Editing a minibinder against the peptidase ImmA

The surface this binder covers on ImmA, a zinc-dependent M78 family peptidase from Paenibacillus, is made largely of strands and loops. It offers aromatic and aliphatic side chains to pack against, interspersed with polar side chains and exposed backbone. The binder, a 67-residue miniprotein, meets it mainly through its first and third helices. No binding experiment stands behind what follows; the structures and outcomes are all computed.

Target sequence: MQTIVDKLIRKYRTFCPFQIAKGLGIKIIFEDLGESTKGIFYTKFRQKYIVINNQLSHEWQRLICAHELGHNILHAGTNRFFIDDHTFLISGKYERQANIFAVMLLTSIGTIEQGESISSYFSRIEVPKEMVIYYKGAFN

Starting binder: MTFEEIVEEVQKELNEIVETKPNGEKEKEFEKLIEKVREKYEGKDLSEKEVKTLENSIRNFAKFVLN

The predicted pose of the binder on its target:
């Protein structure tokens, strides 16, 4: 998994999930999805779309995009929706792999400092703290 | 069943509708899925709020798939 993430960063010269998605030919739509839906991935007429709830914080929008990239690369990009914090804590194999992928991508911007908690690191690099359980150094 | 497990099952059914139903029938099938979720889980496995969350997510998904 880390090798795949490294190749993407190298190919597109960025760790920004929005720029990587665009490089892969995926269209990103920001739309009001209400209070509960965080994002939607769908394919229509062979065009892939990521819809991101425009009411989310920037860090959650980045995470949703990174998560969908994980599904696209690892799981053939099946249609789906994401809802509130419960979706990111599911035990499903595919969702867990997509979350690990997303955290690997987003944490590639830097390194954890000596004595820094994973939660503090995530806050510093603007990754949602709810995702600490998917970090390579965390027990899960 | 947990909320997360139910969400996974609903997503499987949603993809089955997309992959197997004619375009003219998809809207009706999405509404049937919403009714099934309400009847099967509300007041049992899921709270009223959790069911409403699923309904809203299914409707949001349908909006983009059908337009």
């Amino acid at each position: 998994m880390q090798t795949i993430v490294d190749k993407l960063i190298r190919k597109y010269r960025t760790f920004c999930p929005f720029q990587i998605a665009k490089g892969l030919g995926i269209k990103i739509i920001f739309e009001d999805l209400g209070e509960s839906t965080k994002g939607i991935f769908y394919t229509k007429f062979r065009q892939k779309y990521i819809v991101i709830n425009n009411q989310l914080s920037h860090e959650w929008q980045r995470l949703i995009c990174a998560h969908e990239l994980g599904h696209n690369i690892l799981h053939a990009g099946t249609n789906r929706f994401f809802i509130d914090d419960h979706t990111f804590l599911i035990s499903g194999k595919y969702e867990r792999q997509a979350n690990i992928f997303a955290v690997m991508l987003l944490t590639s911007i830097g390194t954890i400092e000596q004595g820094e908690s994973i939660s503090s690191y995530f806050s510093r690099i603007e990754v949602p703290k709810e995702m600490v359980i998917y970090y390579k150094g965390a027990f899960n | 069943m947990t909320f997360e497990e139910i969400v996974e099952e609903v997503q499987k059914e949603l993809n089955e509708i997309v992959e197997t139903k004619p375009n003219g029938e998809k809207e009706k099938e999405f509404e049937k899925l919403i009714e099934k979720v309400r009847e099967k889980y509300e007041g049992k496995d899921l709270s009223e709020k959790e069911v409403k969350t699923l309904e809203n997510s299914i409707r949001n998904f349908a909006k983009f798939v059908l337009n």

Each design is made from, and compared with, the best so far, called the incumbent. Edits always refer to binder residues, and they carry forward only when a design replaces the incumbent.

Are Glu8→Asp, Gln11→Lys and Asn15→Gln, all in helix 1, likely to make the binder stickier toward the target? No, likely less sticky. In the incumbent, Gln11 hydrogen-bonds to the backbone of target Phe81, and Asn15 to both the backbone and side chain of target Asn79, while Glu8 is peripheral. The variant cannot be placed reliably. Disrupted hydrogen bonds are a reasonable guess, but no single edit can be blamed.

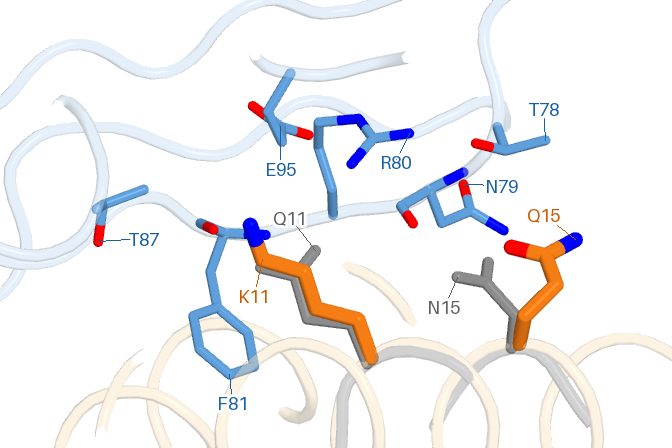
Gln11→Lys and Asn15→Gln laid onto the incumbent's pose, with old side chains gray, new ones orange, and target residues including Asn79, Arg80 and Phe81 blue. These views use one predicted model apiece and draw its polar contacts as dashes; the text counts only contacts that most of the models share.

Might the Leu54→Gln variant be expected to bind the target more poorly? Yes, poorer binding is expected. Leu54, in helix 3, rests against the ring of target Phe81. No trustworthy pose shows where glutamine goes, but a polar amide is probably a poor substitute for a hydrocarbon beside that ring.

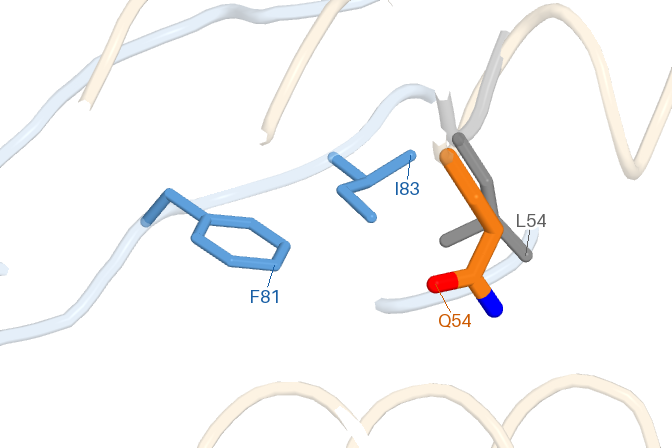
Leu54→Gln beside target Phe81 and Ile83.

In the computational model, do Glu8→Arg, Leu14→Phe and Phe61→Leu tighten or loosen the complex? Neither; the modelled binding is about the same. Arg8 reaches target Tyr94, but Phe14 loses the leucine's contact with target Phe81. In helix 3, Leu61 still meets target Asn79 and Arg80 while trading Ile40 for Phe81. Gains and losses may cancel, and the incumbent stays.

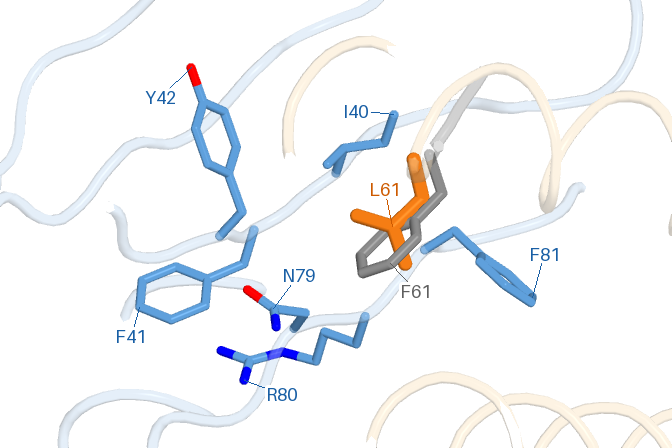
Phe61→Leu among target Ile40, Asn79, Arg80 and Phe81.

Would a variant with Gln11→Leu, Asn15→Lys and Asn67→Asp outcompete the incumbent for the target? No, it is predicted to lose by a wide margin. Leucine cannot reproduce the side-chain hydrogen bonding of Gln11, and lysine is longer than Asn15 and can only donate. The terminal Asn67 bonds to target Lys44 through its backbone, which aspartate retains. This casts suspicion on the helix 1 edits, though there is no dependable pose to check.

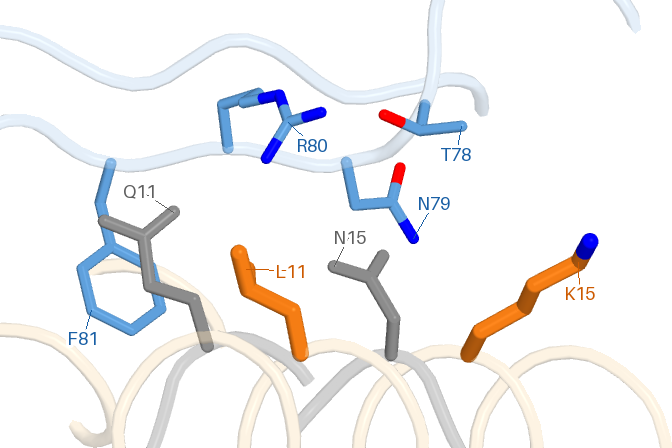
Gln11→Leu and Asn15→Lys along target Thr78 to Phe81.

Are Glu4→Ile and Lys63→Arg likely to make the binder stickier? No, predicted binding is essentially unchanged. Ile4 lies against target Ile90, as the glutamate does. Where Lys63 only grazes target Glu31, arginine forms a salt bridge with it and a hydrogen bond to the backbone of target Asp32. Such polar contacts may do little more than repay the cost of displacing water.

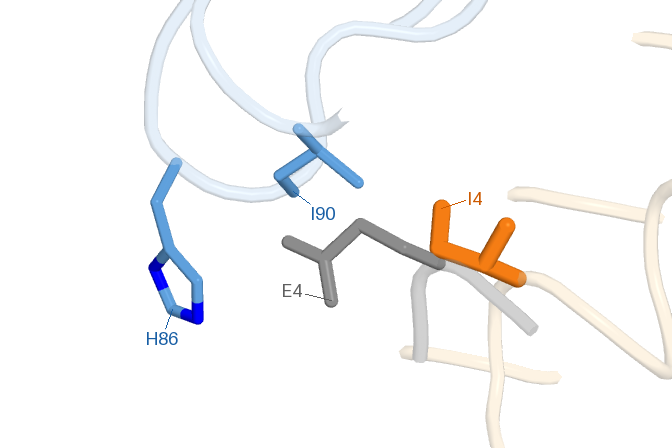
Glu4→Ile near target His86 and Ile90.

Might a design with Gln11→Arg, Glu50→Asn and Leu66→Phe be expected to bind more poorly? Yes, weaker binding is expected. Glu50 and Leu66 merely brush target His86 and Lys44, respectively, whereas Gln11 sits against target Arg80 and Phe81. A long, positive side chain beside that arginine could be the trouble, but the edits are not separated and the variant's placement is uncertain.

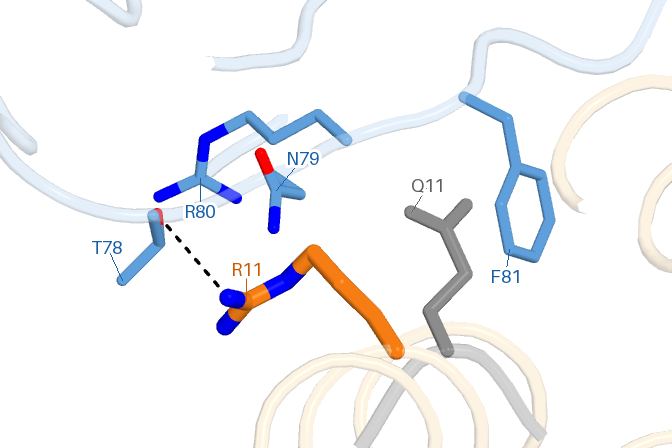
Gln11→Arg next to target Asn79, Arg80 and Phe81.

In the model, do Val18→Arg and Phe61→Leu tighten or loosen the complex? They loosen the modelled complex, leaving no convincing pose. In the incumbent, Val18 is at the fringe of target Asn79, and Phe61 spans target Ile40, Asn79 and Arg80. Leu61 also appears in the earlier neutral design, so Arg18 may be at fault, although the companion edits there could mask a cost of losing the ring.

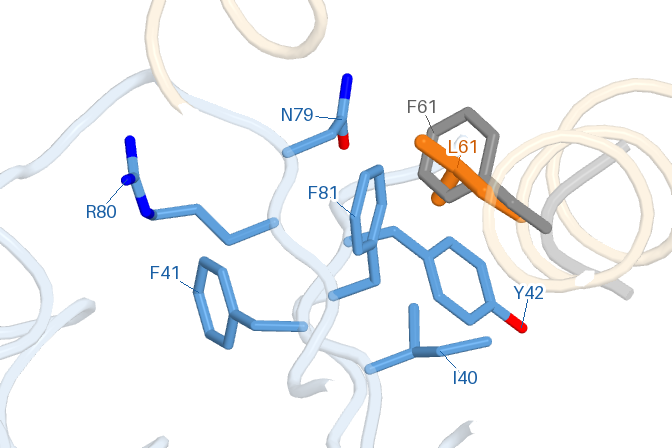
Phe61→Leu with target Ile40, Tyr42, Asn79 and Arg80.

Would the Asn15→Tyr variant outcompete the incumbent? No, it is expected to lose heavily. This edit isolates the small helix 1 amide that hydrogen-bonds to target Asn79. The model finds no reliable arrangement for the variant, and a bulky phenol presumably cannot fit the same space or supply those short-range bonds.

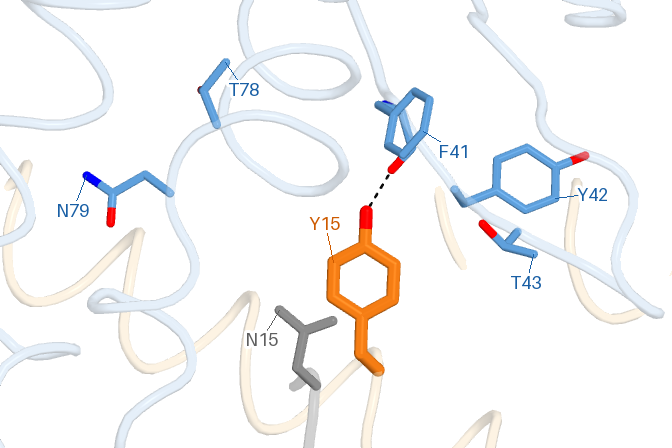
Asn15→Tyr near target Tyr42, Thr78 and Asn79.

Is Leu14→Trp likely to make the binder stickier? No, it is predicted to be less sticky. Leu14 is among the binder's aliphatic residues surrounding target Phe81. The tryptophan variant has no settled pose, but phenylalanine here already fails to keep that contact, suggesting that large rings fit less well than leucine.

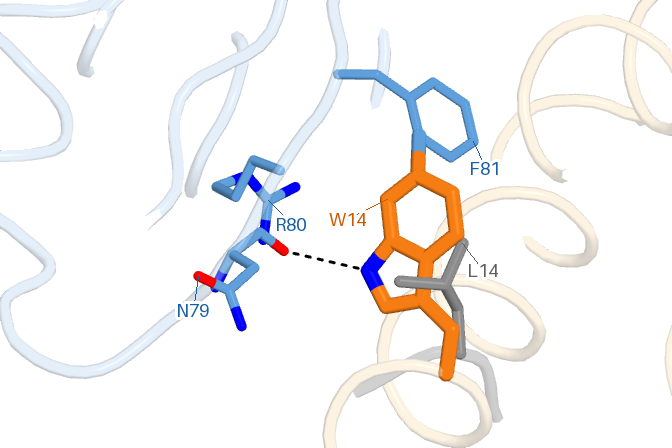
Leu14→Trp beside target Asn79, Arg80 and Phe81.

Might the Glu8→Ser variant be expected to bind more poorly? No; computed binding is similar. Glu8 only skims target Ser91 and Gly92, and serine makes no lasting contact. There seems to be little to lose by removing this charge.

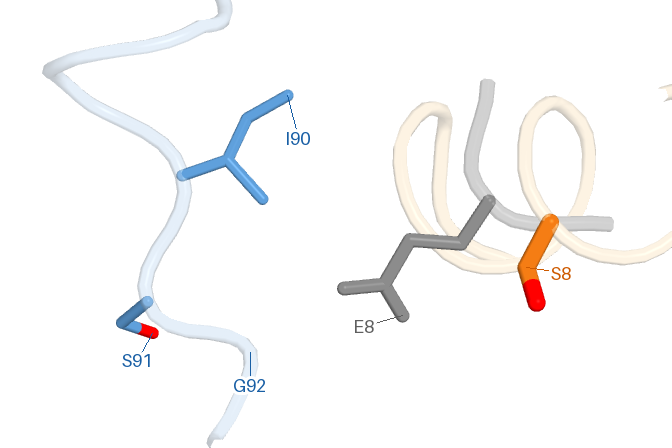
Glu8→Ser opposite target Ile90, Ser91 and Gly92.

In the model, do Gln11→Asn and Val65→Phe tighten or loosen the complex? They tighten the modelled complex greatly, and this design becomes the incumbent. The shorter Asn11 keeps both the packing against target Arg80 and Phe81 and the hydrogen bond to the latter's backbone. At the end of helix 3, Val65 scarcely reaches target Tyr42 and Lys44, whereas Phe65 lies against both and bonds to the lysine through its own backbone. Binder Leu14 and Val18 also settle against target Asn79. The ring's added coverage is an attractive explanation, but neither edit is tested alone.

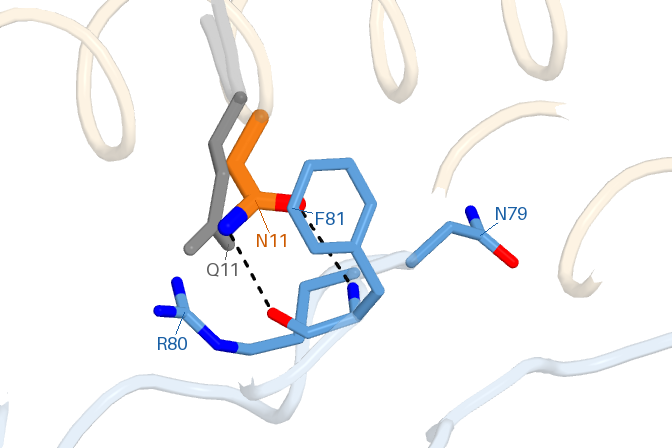
Gln11→Asn against target Asn79, Arg80 and Phe81.

Would the Thr53→Lys variant outcompete this new incumbent? Yes, it is predicted to, and Lys53 carries forward. In helix 3, Thr53 contacts target Ser36 and Ile83 and hydrogen-bonds to the serine. Lysine keeps the packing and drops the bond, so these contacts do not explain the gain. Attraction to nearby target Asp84 is one possibility.

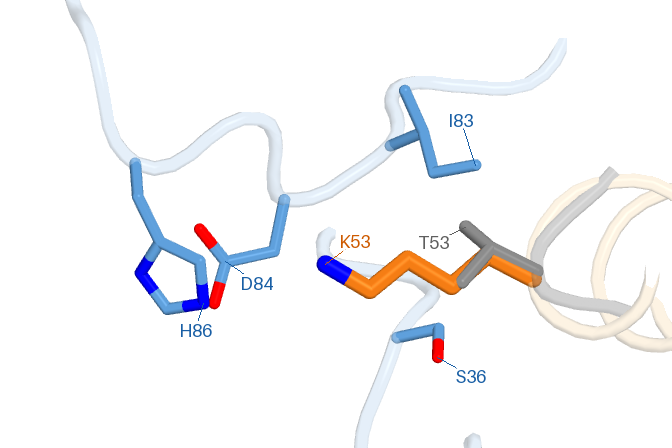
Thr53→Lys among target Ser36, Ile83 and Asp84.

Are Asn11→Tyr and Asn60→Ile likely to make the binder stickier? No, the prediction is for a far less sticky binder. Tyr11 retains the contacts with target Arg80 and Phe81, including the hydrogen bond, but binder Val7, Val10 and Val18 lose packing, as though the ring displaces helix 1. In helix 3, Ile60 touches target Leu33 and Ile40 but gives up the asparagine's hydrogen bonds to target Thr37 and the Leu33 backbone. Either change could be costly.

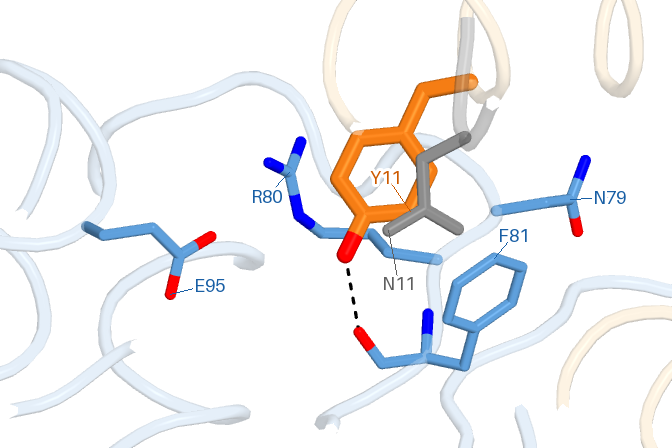
Asn11→Tyr with target Arg80, Phe81 and Glu95.

Might a design with Ser57→Tyr and Phe65→Ile be expected to bind more poorly? Yes, much poorer binding is expected. Ser57, in helix 3, hydrogen-bonds to target Thr37 while tucked against target Phe81, where tyrosine probably lacks room. Isoleucine may also cover target Tyr42 and Lys44 less well than the Phe65 ring. Without a credible pose, both explanations remain conjecture.

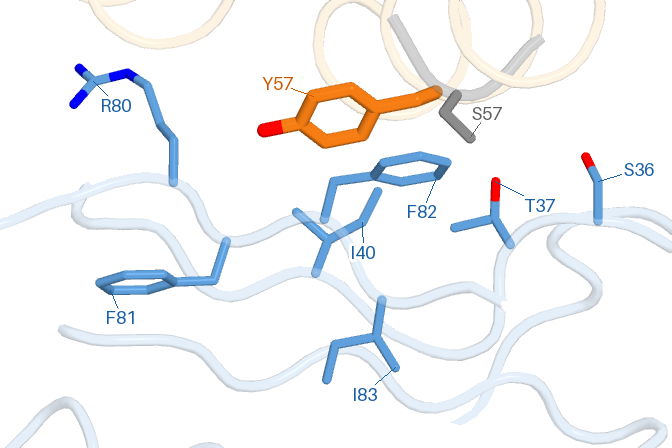
Ser57→Tyr amid target Thr37, Ile40, Phe81 and Ile83.

In the model, do Glu4→Ser, Asn15→Asp and Phe64→Ile tighten or loosen the complex? They tighten the modelled complex, and all three pass into the incumbent. Ser4 removes a negative charge that sits close to target Asp85. Asp15, nearly the shape of asparagine, keeps the hydrogen bonds to target Asn79 and adds contact with target Thr78. Ile64 stays on target Tyr42 and Val51 while leaving Glu31 and Leu33. Elsewhere, binder Glu19 bonds to target Asn79, and binder Ile58 meets target Phe81. Reduced repulsion and a closer fit to the loop may both help, but the credit cannot be divided.

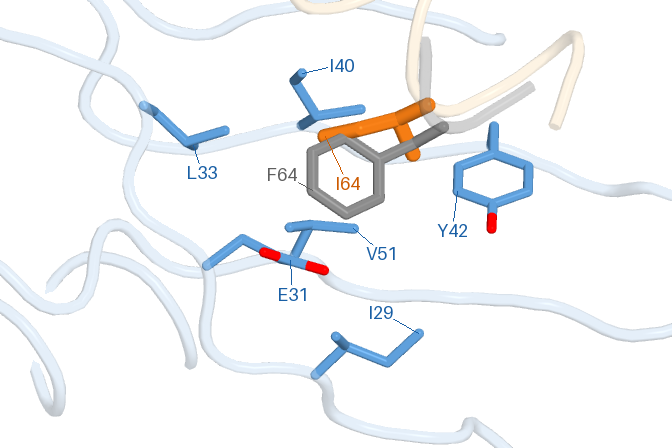
Phe64→Ile over target Glu31, Leu33, Tyr42 and Val51.

Would the Leu54→Ile variant outcompete the incumbent? Plausibly not; they look evenly matched in the prediction, so leucine stays. Leu54 now rests on target Phe81 and Ile83. Isoleucine, which branches nearer the backbone, hardly reaches either, but binder Val7 gains contact with target Phe81 and may compensate. Set beside the glutamine result, this suggests that being nonpolar matters more here than exact shape.

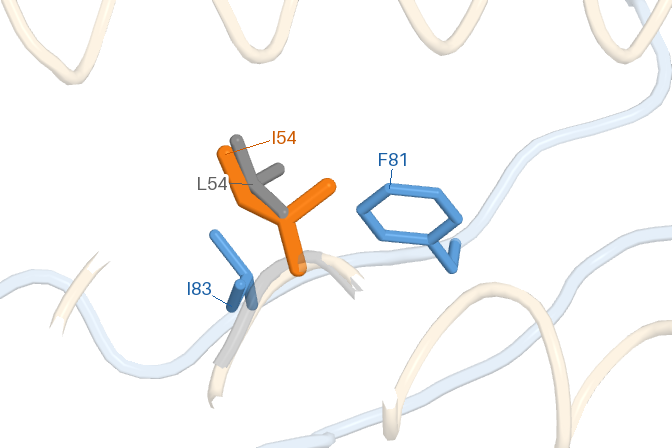
Leu54→Ile beside target Phe81 and Ile83.

Is Asn56→Asp likely to make the binder stickier? No, binding is expected to stay about the same. Asn56, in helix 3, has only glancing contact with target Thr37, and aspartate is similarly marginal beside target Ser36 and Thr37. Binder Ile64 slips off target Val51 at no evident cost, and the edit is not kept.

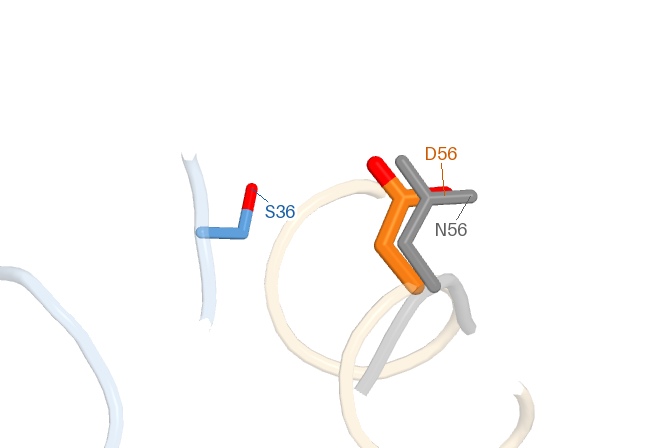
Asn56→Asp near target Ser36.

The best design overall carries Glu4→Ser, Gln11→Asn, Asn15→Asp, Thr53→Lys, Phe64→Ile and Val65→Phe. It is predicted to bind far better than the starting binder, and in its confidently modelled interface Lys53 forms a salt bridge with target Asp84.

Final binder: MTFSEIVEEVNKELDEIVETKPNGEKEKEFEKLIEKVREKYEGKDLSEKEVKKLENSIRNFAKIFLN

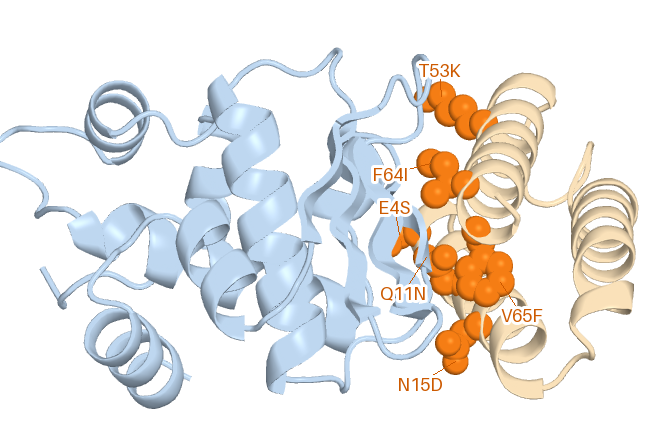
The whole final complex, with the target pale blue, the binder pale orange, and side chains that differ from the start as orange spheres.

The predictions favor a binder that holds the target's loop from Asn79 to Ile83 with both hydrogen bonds and nonpolar packing. Binder positions 11 and 15 do best with short polar side chains, asparagine and aspartate in the best design, bonding to the target's Phe81 backbone and Asn79. Medium-sized aliphatic residues at binder positions 10, 14, 54 and 58 surround target Phe81. Along helix 3, the small Ser57 and the amide of Asn60 bond to target Thr37, while Phe61 links the target's strands to its loop. The favored combination also has lysine at 53, a nonpolar residue at 64, an aromatic ring at 65 against target Tyr42 and Lys44, and no negative charge at 4.

The clearest things to avoid, going by single-edit predictions, are large rings at binder positions 14 and 15 and a polar side chain at 54. Combined edits argue more tentatively against positive, aliphatic or aromatic residues at 11, longer side chains at 15, arginine at 18, bulk at 57 and loss of the amide at 60. The peripheral positions 8, 56 and 63 appear to tolerate change but show no predicted gain.